Researcher: The target is a cysteine methyltransferase from an Anaerolineae bacterium.

Target sequence: MPERNFFEKVWLVTLQIPRGRVTWYGAIAEMLDAPRAARTVGWALNALTPEQSQRIPWQRVINKAGRCSIRHAGLTPDDQQALLEEEGIEFDERGYTDFGRFGWEGLTPEEVRELLARGRLPWETDSISG

Starting minibinder: QNFWGKLTPEQRPLFQKLMSEFGDKLQKIFDSDLDDEEFERLLRAAFREFLGAFKKNFGDEDIFRAFFEDFFDQ

Structure prediction before any mutation:
Amino acid sequence: MPERNFFEKVWLVTLQIPRGRVTWYGAIAEMLDAPRAARTVGWALNALTPEQSQRIPWQRVINKAGRCSIRHAGLTPDDQQALLEEEGIEFDERGYTDFGRFGWEGLTPEEVRELLARGRLPWETDSISG
Amino acid sequence: QNFWGKLTPEQRPLFQKLMSEFGDKLQKIFDSDLDDEEFERLLRAAFREFLGAFKKNFGDEDIFRAFFEDFFDQ
Repeated sequence: MPERNFFEKVWLVTLQIPRGRVTWYGAIAEMLDAPRAARTVGWALNALTPEQSQRIPWQRVINKAGRCSIRHAGLTPDDQQALLEEEGIEFDERGYTDFGRFGWEGLTPEEVRELLARGRLPWETDSISG
Repeated sequence: QNFWGKLTPEQRPLFQKLMSEFGDKLQKIFDSDLDDEEFERLLRAAFREFLGAFKKNFGDEDIFRAFFEDFFDQ
């Protein structure tokens, strides 16, 4: 049985981005061994429901230039930038951040393999009824 | 309001199922050793299949086509 589809893999990796750090779509695609998939990483983030978006730090994924570009759950790129500024990330007057200061180093191939094998999405642990 | 707010309670899980199926097809394409021409052909076919399934289940193809055009035109 397939354990994870591409969208779920994107969400698992996104969960690992630390508060106060950012990465870009292509970096996630490369971690997932799908280097041609940068746009489909964006599709995966937009596939999050509003409820899921409160639990996955989708805002920490920006374009390679260092600019916010997601429109998601009624939020604009300016809203994404405000969320990241609240995390302590700085943007210049044109809306660009510096990956040298705020970039996430990502996961090693071994860390990705373990994440995909053992990681759980937040709503998967909600299945226990009280 | 936003895209998710326009879906009925019955349409939300159905759309999520279609997205999950789309994600499954994408994963198979990305796992395959394809040249760029075959990769683009298969990616385009997977997108058309997703749109076809959407049309059959929702009927409001224009909203969802506009959604995916933003991602393909970026």

Modeller: All the structures and outcomes here are computational predictions, judged at the binding interface rather than measured.

Researcher: The first trial is M19I, in the binder's first helix, where methionine rests against target Phe7. What happens?

Modeller: Predicted binding is stronger, so this becomes the working design. Ile19 keeps target Phe7 and adds Ala47. Its branched side chain probably fills that hydrophobic patch better.

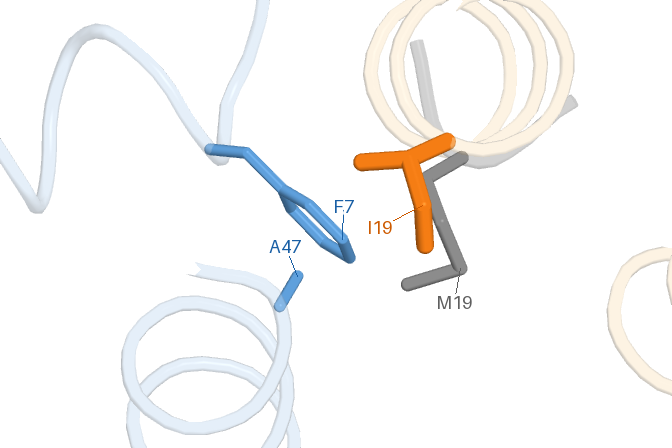
M19I beside target Phe7 and Ala47, with the old side chain gray, the new one orange and target residues blue. The close-ups each come from a single predicted structure, whose polar contacts are dashed; some don't hold up in repeat predictions, and the text doesn't count them.

Researcher: What about Q27D, F71Y, F72P and Q74L? Gln27 hydrogen-bonds to target Phe6 and Lys9. Near the binder's tail, both phenylalanines touch target Trp43, and Gln74 grazes target Ser69 and Arg71.

Modeller: The set weakens predicted binding and is dropped. Asp27 forms a salt bridge with target Lys9 but loses the hydrogen bond to Phe6. Tyr71 lets go of target Asn46 and Ala47, while Pro72 and Leu74 reach target Tyr25. Proline may disturb the third helix, though no replacement is isolated.

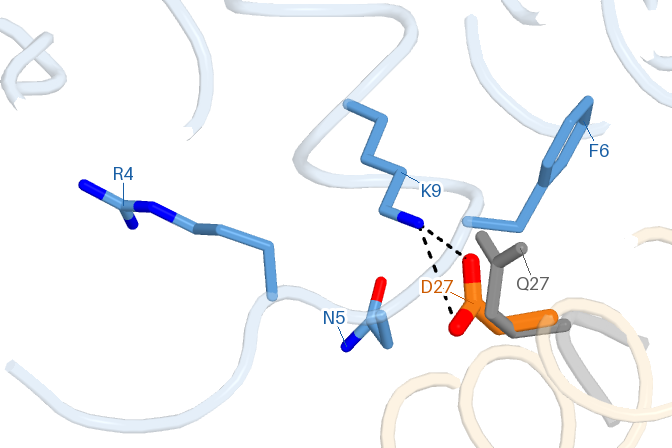
Q27D with target Asn5, Phe6 and Lys9.

Researcher: And F30L, F39L and E40K? Phe30 lies against target Phe6, Ala34, Ala37 and Thr40. In the second helix, Phe39 touches target Arg36, and Glu40 pairs with target Arg39.

Modeller: Predicted binding is weaker, so none stays. Leu30 loses target Thr40, Leu39 still meets target Arg36, and Lys40 has no steady partner. Reversing a charge beside an arginine is a plausible cost.

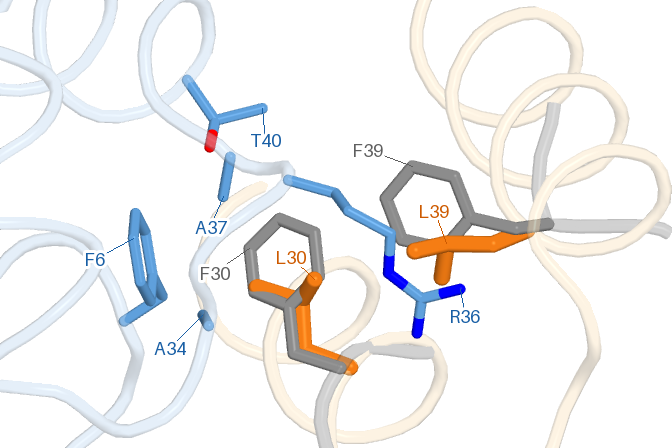
F30L and F39L with target Phe6, Ala34, Arg36, Ala37 and Thr40.

Researcher: Suppose F30L comes with L34V and D73N. Loop residue Leu34 bonds through its backbone to target Arg36, and Asp73 has no lasting contact.

Modeller: All three are kept, as predicted binding strengthens. Val34 preserves the backbone bond, Asn73 stays free, and Leu30 again misses target Thr40. Elsewhere, binder Ser20 and Asp24 gain hydrogen bonds to target Asn5, but those also appeared in the previous trial, so the contacts don't explain the gain.

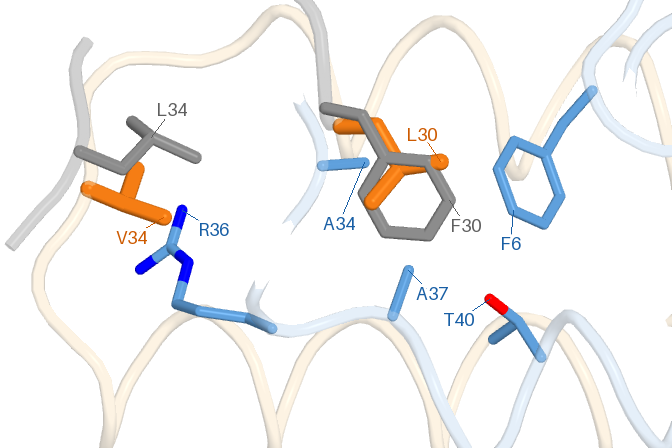
F30L and L34V with target Phe6, Ala34, Arg36, Ala37 and Thr40.

Researcher: How does D70Q fare? Asp70, in the third helix, sits against target Arg71.

Modeller: It gives weaker predicted binding and is set aside. Gln70 only brushes target Asn46 and Arg71 through Ala73, apparently giving up a contact without gaining a firm substitute.

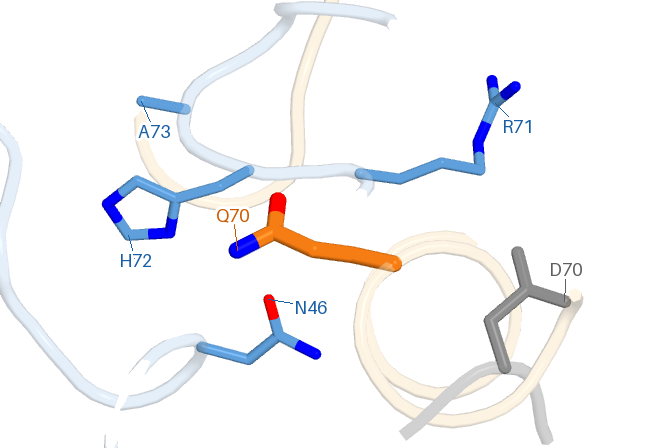
D70Q near target Asn46, Arg71, His72 and Ala73, with the old binder overlaid on the new pose.

Researcher: And N2S, in the opening loop, where asparagine grazes target Gly74?

Modeller: Predicted binding weakens, and Asn2 stays. Serine skims target Ala73 and Gly74, while binder Leu30 loses target Ala37. These small shifts offer no clear cause.

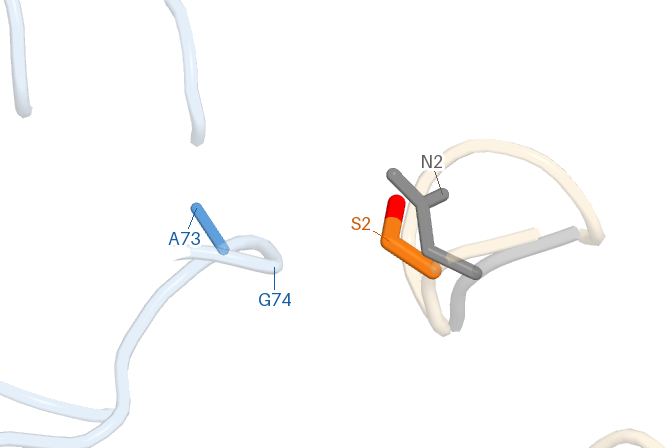
N2S near target Ala73 and Gly74.

Researcher: Take F22V, L43K and F47W. All three old residues touch target Trp43, with Phe22 also meeting target Phe7, and Leu43 target Thr40.

Modeller: The result is weaker predicted binding, so the working design stands. Trp47 holds target Trp43, but Val22 and Lys43 leave it, as does binder Leu26. Uncovering that large ring probably hurts.

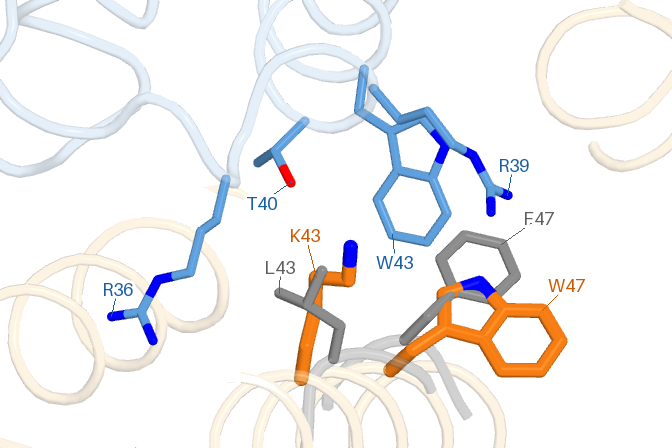
L43K and F47W with target Arg36, Arg39, Thr40 and Trp43.

Researcher: What of D24R, L30I and F72Y? Asp24 hydrogen-bonds to target Asn5, Leu30 touches target Phe6, Ala34 and Ala37, and Phe72 meets target Trp43.

Modeller: Predicted binding is about the same, and the set isn't adopted. Ile30 matches leucine's contacts, Arg24 leans on target Asn5 without bonding, and Tyr72 comes away. The lost interactions may matter little individually.

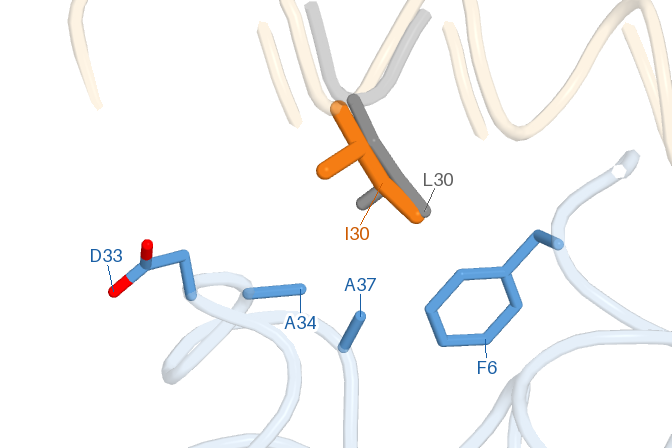
L30I with target Phe6, Asp33, Ala34 and Ala37.

Researcher: Now N2S and D70Q return with F15Y and L43V. Asn2 grazes target Gly74 and Asp70 meets target Arg71. Phe15 skims target Ala47, and Leu43 touches target Thr40 and Trp43.

Modeller: Together they make predicted binding stronger and join the working design. Tyr15 hydrogen-bonds to the backbone of target Ala47 and touches Thr49, while Gln70 bonds to the backbone of target Asn46. Ser2 meets target Ala73, and Val43 keeps target Trp43. Tyrosine's added hydroxyl may help, but the credit can't be divided. N2S and D70Q each did worse alone, so context seems to matter.

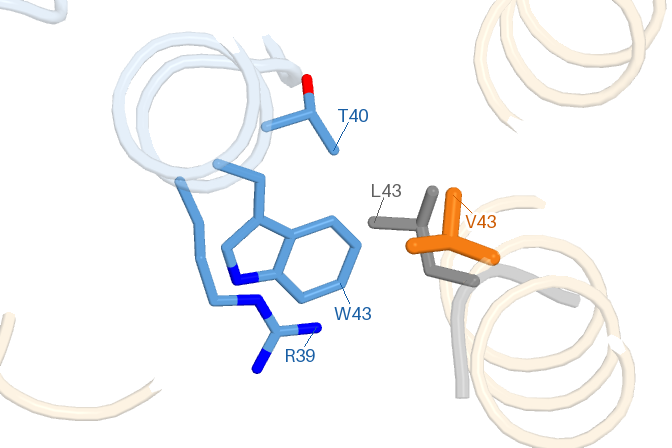
L43V with target Arg39, Thr40 and Trp43.

Researcher: Consider G23A, D24E, V34L and Q70E. Gly23 bonds backbone to backbone with target Phe6. The others hydrogen-bond to target Asn5, Arg36 and Asn46, respectively.

Modeller: Predicted binding comes out weaker, and they are discarded. Only Leu34 keeps its bond, and binder Tyr15 also loses its hold. Ala23 touches target Asn5 and Phe7, so its methyl group may prevent the close backbone approach that glycine allows.

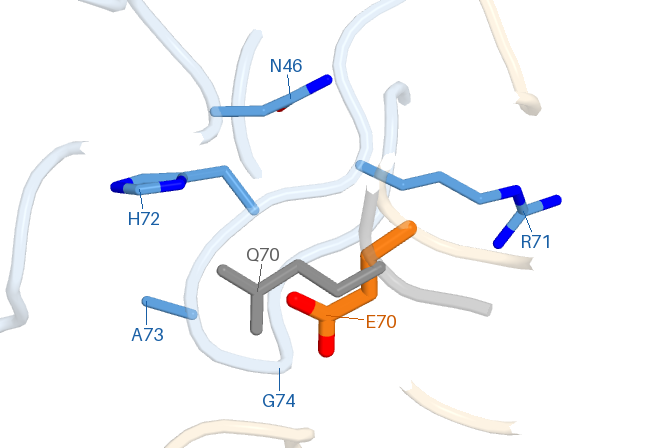
Q70E near target Asn46, Arg71, His72, Ala73 and Gly74.

Researcher: What does F47K do? That second-helix phenylalanine rests on target Trp43.

Modeller: It strengthens predicted binding and is carried forward. Lys47 has no steady target contact, but binder Phe72 now meets target Trp43, Gln74 reaches target Gly42, and Gln27 regains target Phe6. Gln70 loses its hydrogen bond. The benefit is presumably indirect, perhaps from letting the tail settle differently.

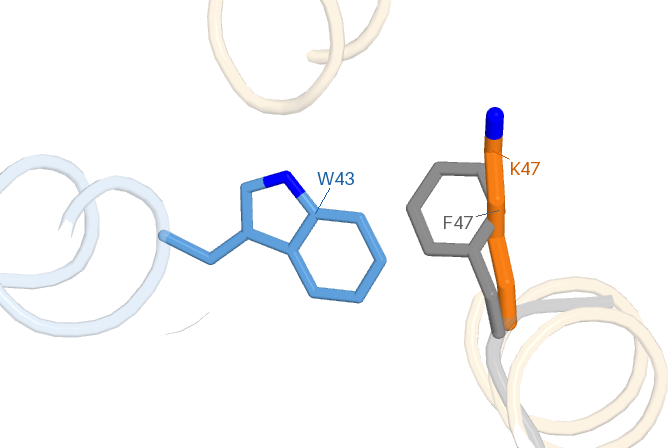
F47K beside target Trp43.

Researcher: And I19V, F22D and Q27W? Ile19 and Phe22 flank target Phe7, also touching target Ala47 and Trp43 respectively, while Gln27 bonds to target Phe6 and Lys9.

Modeller: Predicted binding is far weaker, and all are rejected. No reliable bound arrangement emerges, so new contacts can't be read. A charge among aromatic rings, or a bulky ring replacing a polar partner, could be responsible.

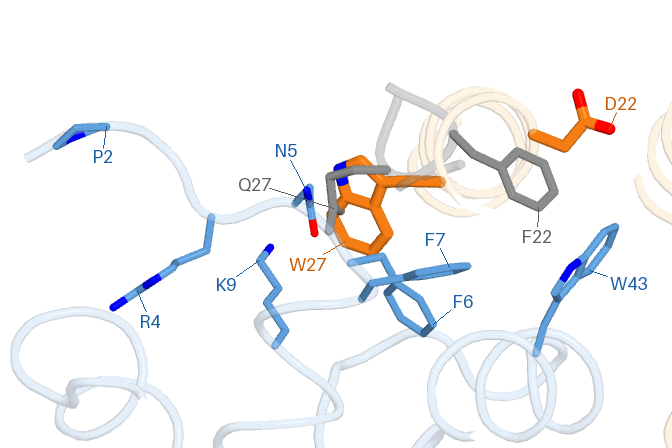
Q27W and F22D with target Asn5, Phe6, Phe7, Lys9 and Trp43.

Researcher: How about W4F, Q16K, L30F and Q74E? Trp4 covers target Leu48, Thr49 and Pro50, and Gln16 grazes target Thr49 and Gln52. Leu30 sits by target Phe6, and Gln74 meets target Gly42.

Modeller: Predicted binding hardly moves, so nothing is kept. Phe30 recovers target Thr40, but Phe4 loses target Leu48, Glu74 detaches, and Lys16 remains peripheral. Gains and losses may cancel.

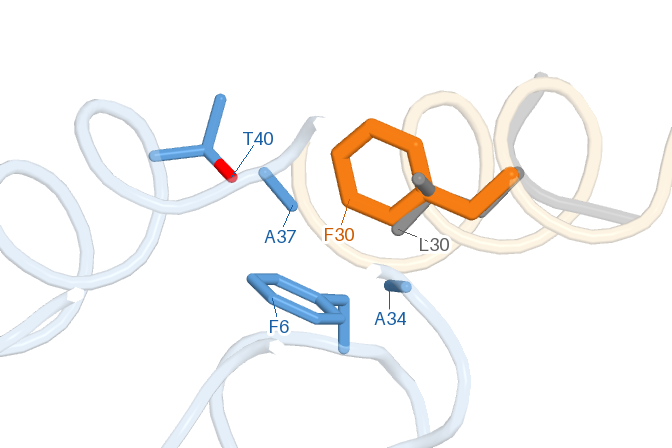
L30F with target Phe6, Ala34, Ala37 and Thr40.

Researcher: What about D24S alone, where aspartate hydrogen-bonds to target Asn5?

Modeller: Predicted binding is essentially unchanged, and Asp24 remains. Serine only brushes target Asn5, suggesting that the bond is dispensable.

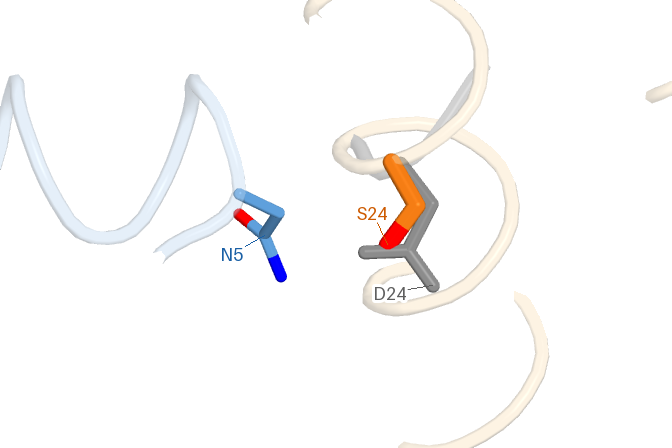
D24S beside target Asn5.

Researcher: And D24E, lengthening that same partner of target Asn5?

Modeller: Again predicted binding holds level, and the working design stands. Glu24 touches target Asn5 without bonding. Neither length nor charge seems important here.

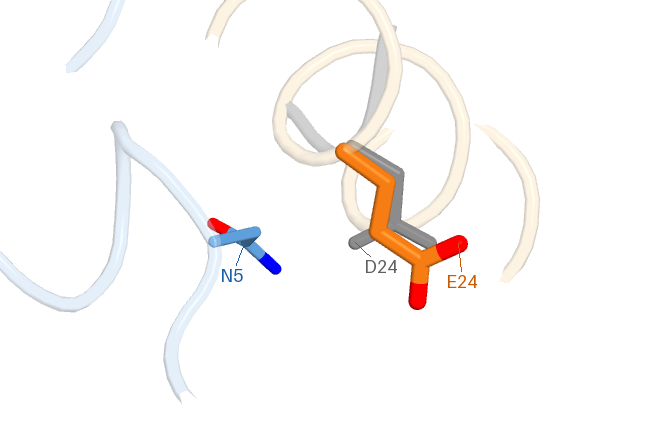
D24E beside target Asn5.

Researcher: Suppose I19F joins D24S and L30F. Ile19 touches target Phe7 and Ala47, Asp24 bonds to target Asn5, and Leu30 meets target Phe6, Ala34 and Ala37.

Modeller: That leaves predicted binding much as it was, so it isn't adopted. Phe30 adds target Thr40, but Phe19 loses target Phe7, and binder Tyr15 slips off target Ala47 and Thr49. The bigger ring at 19 may crowd that neighbour.

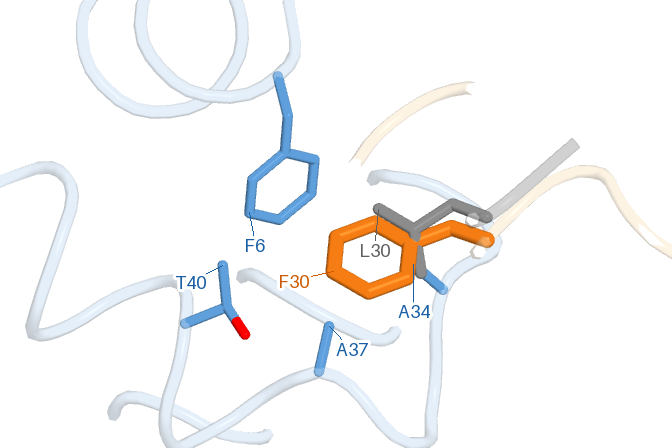
L30F with target Phe6, Ala34, Ala37 and Thr40.

Researcher: And F22L with D24S and L30F, from those same contacts at 24 and 30? Phe22 touches target Phe7 and Trp43.

Modeller: Predicted binding is stronger, and all three are kept. Leu22 retains only target Phe7, Ser24 skims target Asn5, and Phe30 reaches target Thr40. Binder Tyr15 keeps its bond, and Phe72 gains a backbone bond to target Trp43. Leucine may fit more comfortably, though it never appears alone.

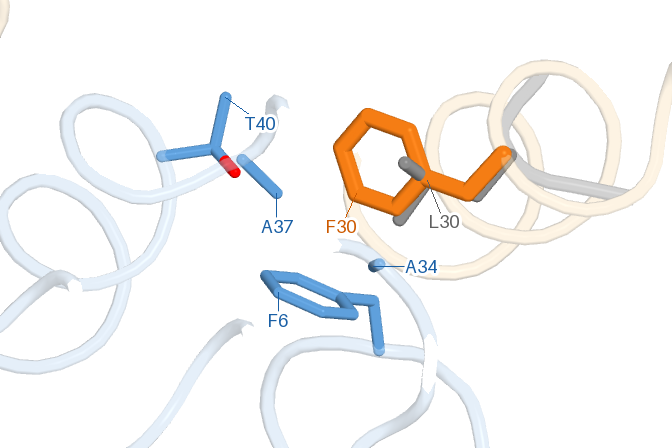
L30F with target Phe6, Ala34, Ala37 and Thr40.

Researcher: Which design is best overall?

Modeller: That one, with far stronger predicted binding than the start and a confidently modelled interface. It carries N2S, F15Y, M19I, F22L, D24S, L34V, L43V, F47K, D70Q and D73N, with Phe30 restored.

Its sequence is: QSFWGKLTPEQRPLYQKLISELGSKLQKIFDSDVDDEEFERLVRAAKREFLGAFKKNFGDEDIFRAFFEQFFNQ

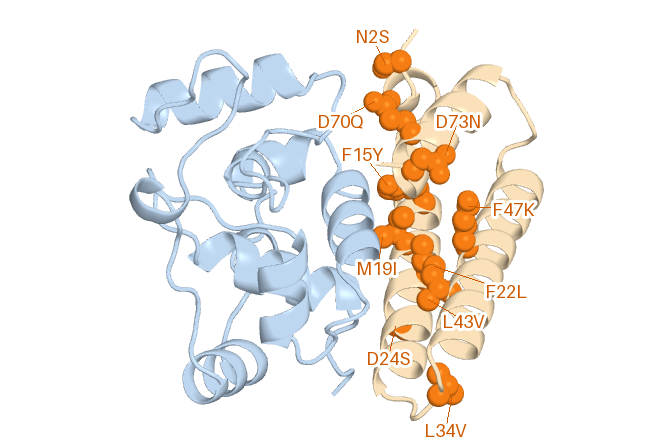
The whole final complex, with the target pale blue, the binder pale orange and side chains that differ from the start as orange spheres.

Researcher: So what does this target want from a binder?

Modeller: The predictions favor hydrophobic cover for its exposed rings. Binder Ile19, Leu22 and Leu26 surround target Phe7, Phe30 meets target Phe6, and Leu26, Val43, Phe71 and Phe72 cover target Trp43. Bigger isn't always better, since position 47 does better with lysine than phenylalanine.

Around that core, they favor glycine at 23 for close backbone approach, Tyr15 bonding to target Ala47, Gln27 bonding to target Lys9, and Trp4 over target Pro50. Acidic Asp36 and Glu40 complement target Arg36 and Arg39. Position 24 is tolerant, and 30 accepts several hydrophobic shapes.

The things to avoid, inferred from grouped replacements, are charge at 22 or 43, a positive residue at 40, a side chain at 23, a bulky ring at 27 and proline at 72.